Researcher: The target is a GNAT family N-acetyltransferase: MSDMEIRDDRAGGRLEAFAGDEVVGHIEYFVLEAPERALVPVHTIVEPEHEGKGIAGSLARELYGIAAREGVVVAPLCPYVVKWAARHPEEAPAADPELLGAAAEWLKTHPGRF

The starting minibinder is: QNMAFFVRLLDEGMADMFLKDFLSAIKSEKDREEVRRKFSEVREILKNQPRDPEGLKRKERLMREIFALLPD

Backbone model:
């Protein structure tokens, strides 16, 4: 039985974890289109009263699951997701360096976006 | 791996942006002080020695230590 649900707000670029109707954590991401389509997590946020419950890890795992189901890659820039992926290589295929570079460049050229 | 590449891509602008992310993920004030101290050294390397091989090695070491302080 699950007491947490994760919902993808693709238009808003947010992957949200819910406990009931309350958002208890989220990943903010953007979609990069070139050189290939990728989900780029930038921030991972867990509400202070819900820390230590594995919410950030569950969000990272779901993001990679979504990418796999859509046939796209994850190019992580969020420090938490970067560390999570290094610890879960079977679930988190590495992005090509060119893709990570493109993601970083996009972020630098859109400073108000996050 | 993407952690190593993240560290290589890190420049002064990205360092400013992601310091807040590292700090928000860390609860211990002792560890937060350690992150601030190490990140300050990384910023000095990025400002003064951005292409020096020894500076880059120190940056990589410091960033691995910072990442180790993030919760699992």
């Amino acid at each position: 039985m699950s007491d947490m649900e994760i919902r993808d707000d693709r238009a808003g670029g947010r992957l949200e974890a819910f406990a009931g109707d309350e958002v208890v954590g989220h990943i903010e991401y953007f979609v990069l289109e070139a050189p290939e389509r990728a989900l780029v997590p930038v921030h991972t946020i867990v509400e202070p009263e819900h820390e230590g419950k594995g919410i950030a890890g569950s969000l990272a795992r779901e993001l990679y699951g979504i990418a796999a189901r859509e046939g796209v890659v994850v190019a992580p820039l969020c420090p938490y997701v970067v560390k999570w992926a290094a610890r879960h290589p079977e679930e988190a295929p590495a992005a090509d360096p060119e893709l990570l570079g493109a993601a970083a460049e996009w972020l630098k050229t859109h400073p108000g976006r996050f | 791996q993407n952690m190593a590449f993240f560290v290589r891509l890190l420049d002064e602008g990205m360092a400013d942006m992601f310091l807040k992310d590292f700090l928000s993920a860390i609860k211990s004030e002792k560890d937060r002080e350690e992150v601030r101290r190490k990140f300050s050294e990384v910023r000095e390397i990025l400002k003064n020695q951005p292409r020096d091989p020894e500076g880059l090695k120190r940056k990589e070491r410091l960033m691995r230590e910072i990442f180790a302080l993030l919760p699992d």

Modeller: All structures and binding effects here are computed, not measured, and may be mistaken.

Researcher: The first round puts phenylalanine in place of Leu70, a binder loop residue that rests against target Pro79 and Lys83 and hydrogen-bonds to that lysine through its backbone. Would you keep it or drop it?

Modeller: Drop it; predicted binding suffers, so the starting design remains the incumbent, our best so far. The ring adds target Tyr80, but binder residues 68 and 70 lose their backbone hydrogen bonds to Lys83. Its bulk may displace the loop.

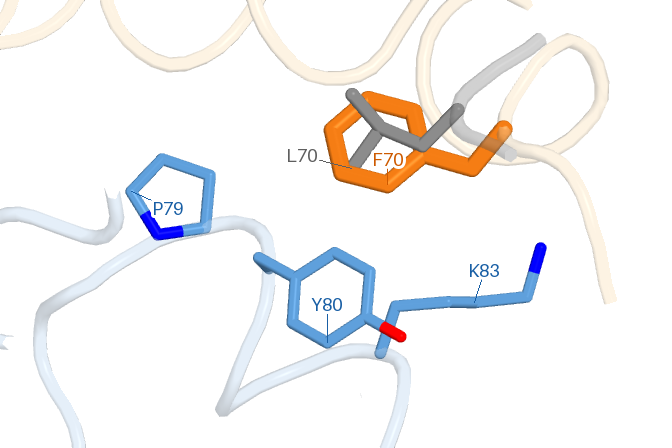
Phenylalanine (orange) in place of binder Leu70 (gray), with target Pro79, Tyr80 and Lys83 (blue). Here and below, any dashes link polar atoms that lie close in one sampled model; the discussion ignores those that don't recur across predictions.

Researcher: At the same position, does aspartate in place of Leu70 make the binder stick better?

Modeller: No, predicted binding is far worse. Aspartate forms a salt bridge with target Lys83 but gives up the backbone bond to it and the contact with target Pro79. An exposed charge pair probably cannot repay those losses.

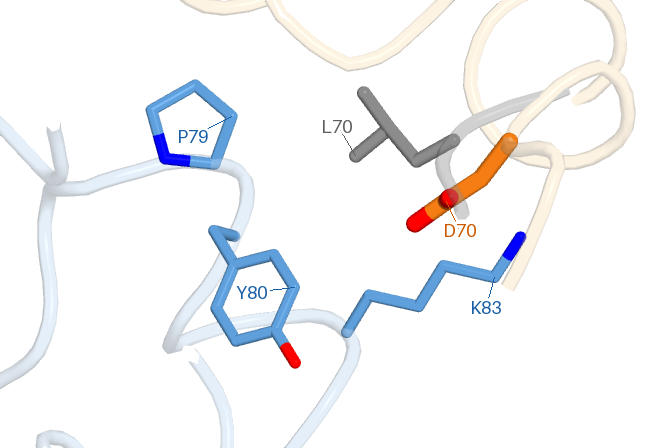
Aspartate in place of binder Leu70, with target Pro79, Tyr80 and Lys83.

Researcher: Binder Gly13, in helix 2, has no lasting target contact. Tell me whether lysine in place of Gly13 affects binding.

Modeller: It seems to: predicted binding improves, and this becomes the incumbent. The new side chain lies against target Lys108. Both are positive, so the benefit may come from their hydrocarbon stems touching, or from lysine supporting a helix better than flexible glycine does.

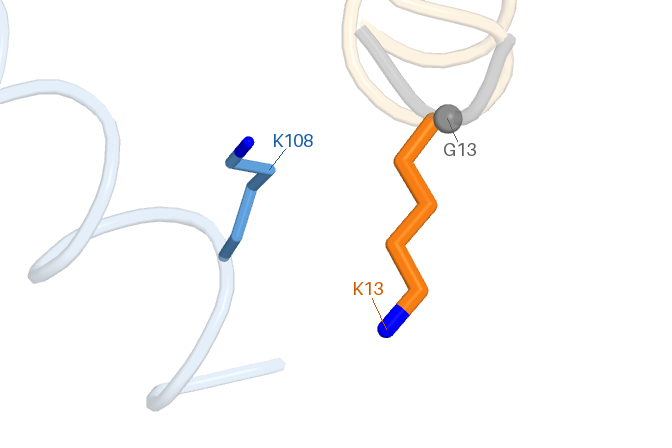
Lysine in place of binder Gly13, with target Lys108.

Researcher: Binder Glu44, in helix 3, also lacks a steady target partner. Does aspartate in place of Glu44 help or hurt?

Modeller: Neither, by prediction, so Glu44 stays. Aspartate makes no steady contact either, and shortening a side chain here while preserving its charge probably changes little.

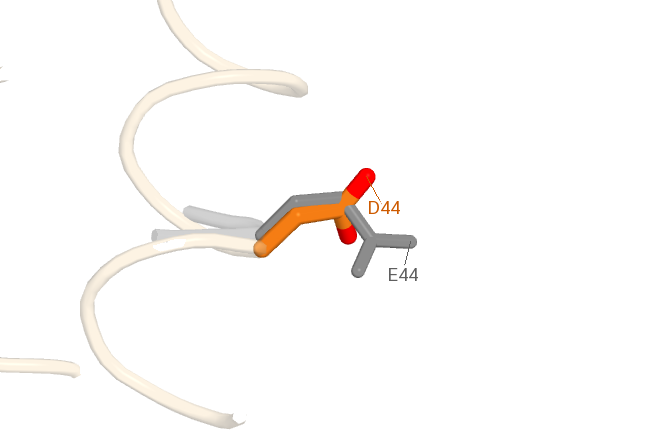
Aspartate in place of binder Glu44, with no target residue near enough to show.

Researcher: Binder Ala68, in helix 4, hydrogen-bonds to target Lys83 through its backbone. Is lysine in place of Ala68 predicted to improve on the incumbent?

Modeller: No, they come out roughly equal, and alanine stays. The bond persists, presumably because it does not involve the binder's side chain.

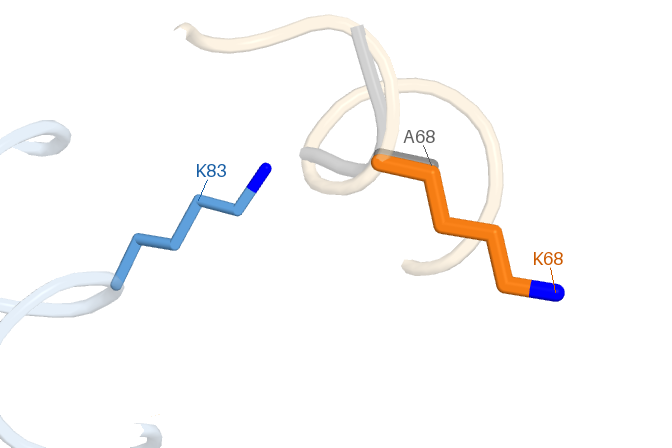
Lysine in place of binder Ala68, with target Lys83.

Researcher: Binder Phe22, in helix 2, sits against target Pro79. Would you keep or drop isoleucine in place of Phe22?

Modeller: Drop it; computed binding suffers badly. Isoleucine still meets Pro79, but binder Asp21 no longer does, and the binder's Lys13 contact and Ala68 hydrogen bond disappear. Aromatic faces stack well on proline rings, which a branched side chain may be unable to imitate.

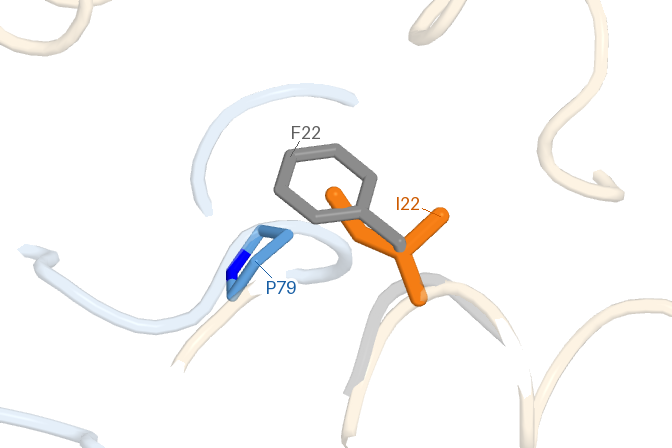
Isoleucine in place of binder Phe22, with target Pro79.

Researcher: Binder Phe6, in helix 1, touches target Leu77 and Val82. Does tyrosine in place of Phe6 give a better grip?

Modeller: No, modelled binding stays roughly where it was, so Phe6 remains. Tyrosine touches the same residues, suggesting that the ring does the work and the hydroxyl is merely tolerated.

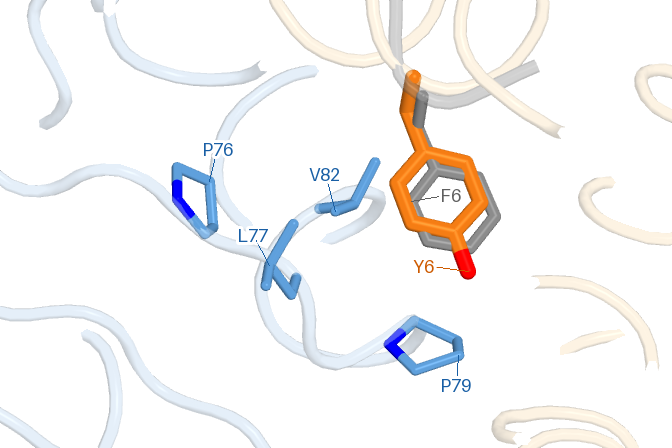
Tyrosine in place of binder Phe6, with target Pro76, Leu77, Pro79 and Val82.

Researcher: Tell me whether methionine in place of Phe6, against that same patch, affects binding.

Modeller: It seems to: predicted binding weakens. Methionine still reaches target Leu77 and Val82, but contacts shift elsewhere. Binder Leu9 and Met17 gain partners, while binder Asp11 and Lys13 let go of target Lys108. A flexible chain may seat the helices differently from a rigid ring.

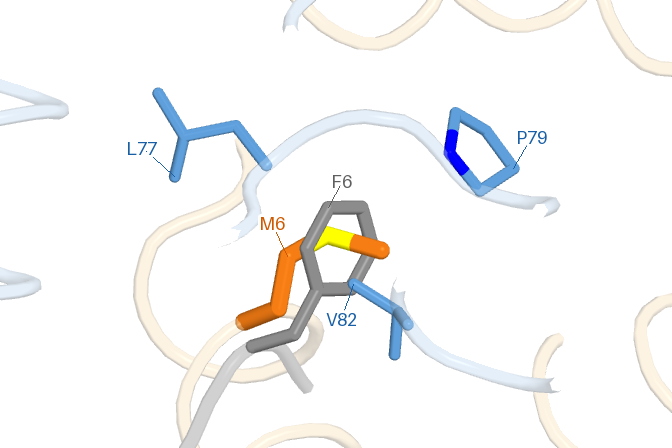
Methionine in place of binder Phe6, with target Leu77, Pro79 and Val82.

Researcher: Binder Phe18, in helix 2, nestles among target Val42, Leu77, Pro79 and Leu107. Does alanine in place of Phe18 help or hurt?

Modeller: It hurts, according to the prediction. Alanine only grazes Pro79, and binder Ala68 and Asp72 lose their polar links to target Lys83. Removing the ring probably leaves a hydrophobic hollow unfilled.

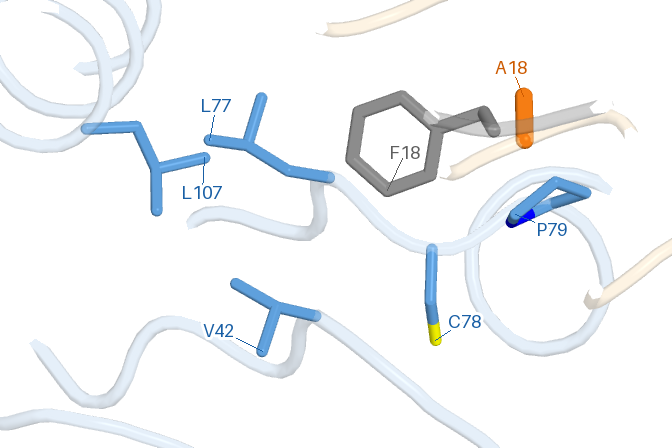
Alanine in place of binder Phe18, with target Val42, Leu77, Cys78, Pro79 and Leu107.

Researcher: Next door in helix 2, binder Met17 touches target Leu107. Is tryptophan in place of Met17 an improvement on the incumbent?

Modeller: No, it is predicted to be a large step backward. Tryptophan keeps Leu107 and adds target His43 and Phe114, but binder Phe18 loses target Val42, and binder Ala68 loses its hydrogen bond. The bulky double ring may fit only by disturbing the rest of the interface.

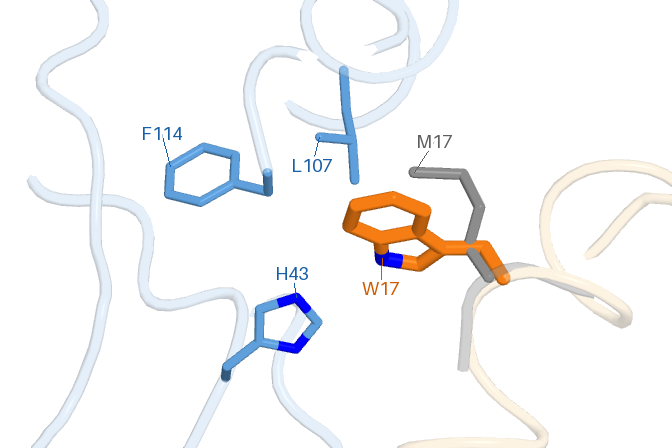
Tryptophan in place of binder Met17, with target His43, Leu107 and Phe114.

Researcher: And phenylalanine in place of Met17, again beside target Leu107: keep it or drop it?

Modeller: Keep it; predicted binding improves, and the incumbent now carries Lys13 and Phe17. The ring touches target Val42, His43, Leu107 and Phe114. It seems large enough to span this patch, yet compact enough to avoid the crowding that tryptophan may cause.

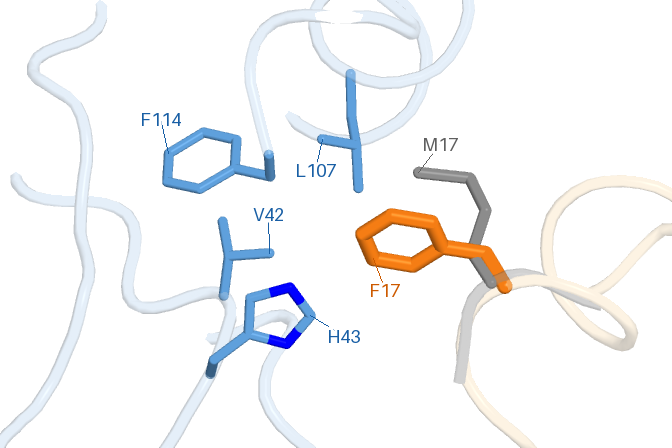
Phenylalanine in place of binder Met17, with target Val42, His43, Leu107 and Phe114.

Researcher: This round returns to binder Phe22, on target Pro79. Does methionine in place of Phe22 make the binder hold tighter?

Modeller: No, it makes computed binding much worse. Methionine reaches Pro79, but binder Asp21 slips off that proline, and binder Ala68 and Leu70 lose contacts with target Lys83. Being hydrophobic and flexible is apparently not enough here.

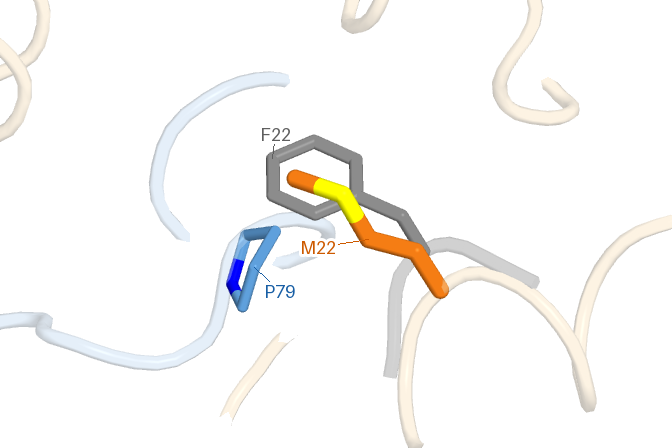
Methionine in place of binder Phe22, with target Pro79.

Researcher: Tell me whether leucine in place of Phe22, on the same proline, changes binding.

Modeller: It appears to: predicted binding weakens sharply. Leucine retains target Pro79, yet binder Asp21 again loses it, and binder Phe18 parts from target Leu107. Isoleucine, methionine and leucine all fare alike, which points to a need for the flat aromatic ring.

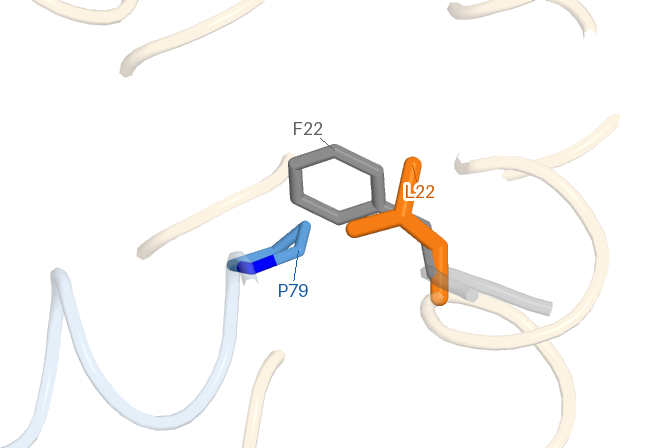
Leucine in place of binder Phe22, with target Pro79.

Researcher: Binder Asp21, in helix 2, lies against target His43 and Pro79 and hydrogen-bonds to the histidine. Does histidine in place of Asp21 help or hurt?

Modeller: It hurts predicted binding severely. The variant cannot be placed reliably on the target, so its contacts are unknown. The small carboxylate may be an anchor that a larger, mostly neutral ring cannot replace.

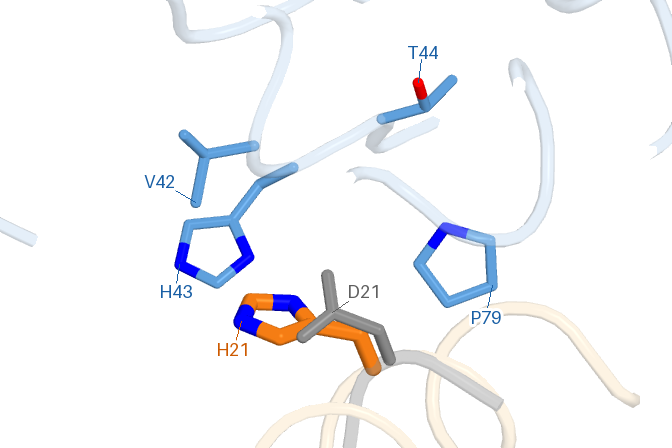
Histidine in place of binder Asp21, overlaid on the incumbent's pose, with target Val42, His43, Thr44 and Pro79.

Researcher: In the incumbent, binder Phe6 now touches only target Leu77. Is leucine in place of Phe6 an improvement?

Modeller: No, the prediction is a big step backward. Leucine keeps that contact, but binder Asn2 loses target Pro76, and binder Phe18 loses target Leu107. With tyrosine tolerated and methionine disfavored, ring shape seems to matter here too.

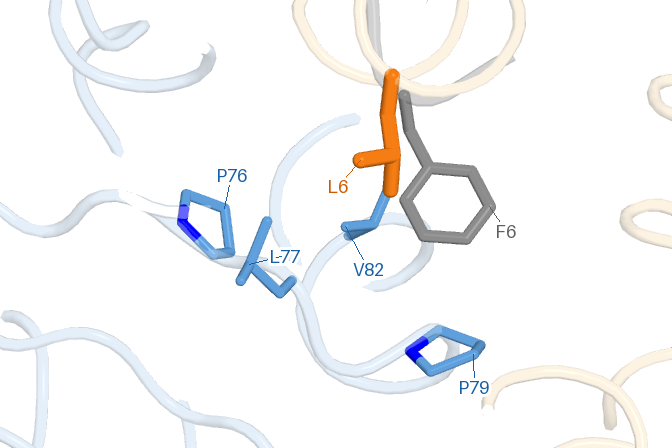
Leucine in place of binder Phe6, with target Pro76, Leu77, Pro79 and Val82.

Researcher: Would you keep or drop aspartate in place of Ala68, where the binder's backbone bonds to target Lys83?

Modeller: Either way; expected binding doesn't shift, so the incumbent stands. The backbone bond survives and no salt bridge appears. Neither charge makes a clear difference, as befits a backbone contact.

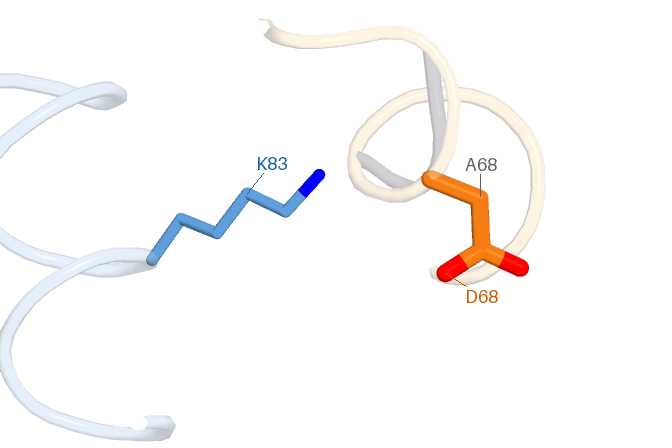
Aspartate in place of binder Ala68, with target Lys83.

Researcher: Binder Met3, in helix 1, leans on target Val82 and Lys83. Does isoleucine in place of Met3 make it stick better?

Modeller: No, predicted binding is about level, and Met3 stays. Isoleucine keeps Val82 and trades Lys83 for target Ala86. Binder Phe6 gains target Pro79, while binder Asn2 loses contacts, including its hydrogen bond to target Ala95. The gains and losses may cancel.

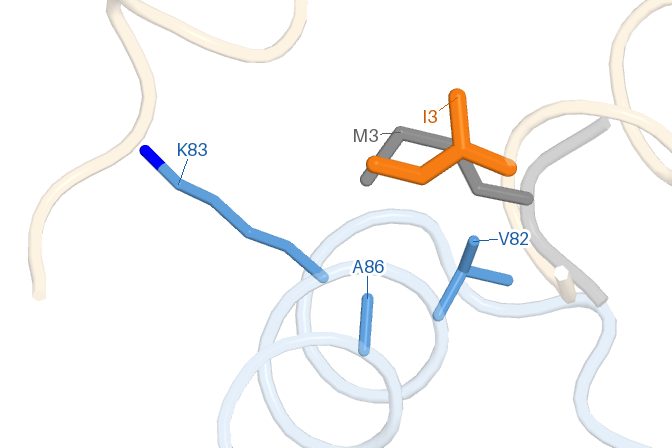
Isoleucine in place of binder Met3, with target Val82, Lys83 and Ala86.

Researcher: Binder Lys59, in helix 4, makes no sustained target contact. Tell me whether leucine in place of Lys59 affects binding.

Modeller: It seems to: modelled binding weakens greatly. Leucine has no steady target partner either. Binder Met14 and Phe67 gain contacts and Asn2 loses some, but the previous mutation tolerates the same losses, so the contacts don't explain this result.

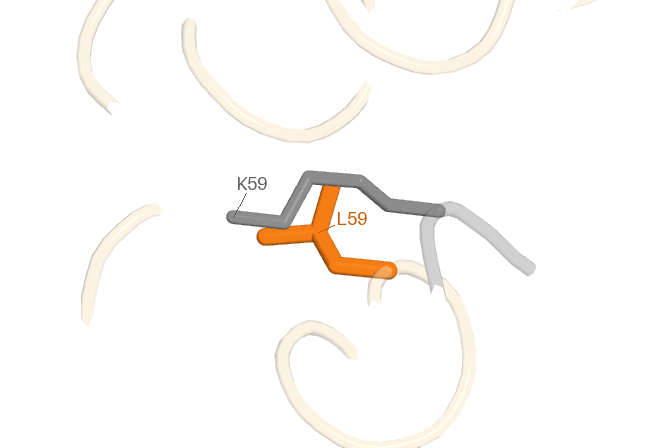
Leucine in place of binder Lys59, with no target residue near enough to show.

Researcher: Which design is best overall?

Modeller: The one with lysine in place of Gly13 and phenylalanine in place of Met17. It is predicted to bind far better than the start, with a confidently modelled interface: QNMAFFVRLLDEKMADFFLKDFLSAIKSEKDREEVRRKFSEVREILKNQPRDPEGLKRKERLMREIFALLPD

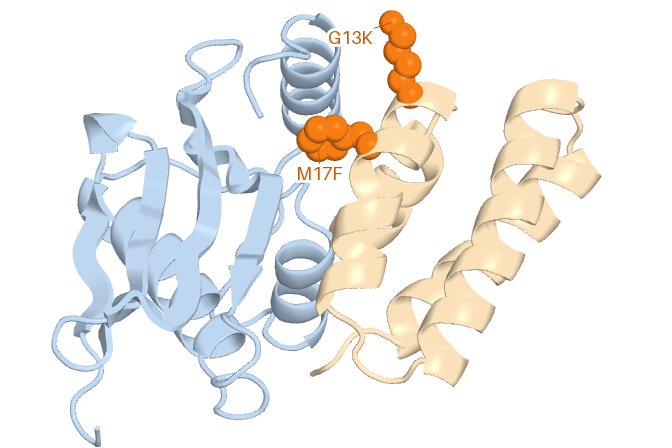
The final complex, with the target pale blue, the binder pale orange, and binder Lys13 and Phe17 as orange spheres.

Researcher: What does this target want from a binder?

Modeller: The predictions favor aromatic rings at binder positions 6, 17, 18 and 22, covering the surface around target Val42, Leu77, Pro79 and Leu107. Phenylalanine suits each, and tyrosine also serves at 6. Beside them, they favor binder Asp21 bonding to target His43, and binder Leu70 resting on target Pro79 with its backbone bonded to target Lys83. Lysine beats glycine at binder position 13, perhaps by steadying the helix, since its target contact is absent from the final design.

Binder positions 3, 44 and 68 tolerate the mutations tried. The predictions argue against non-aromatic replacements at 6 and 22, alanine at 18, tryptophan at 17, histidine at 21, phenylalanine or aspartate at 70, and leucine at 59. They favor side chains that fit without unsettling the surrounding interface over ones that simply touch more of the target.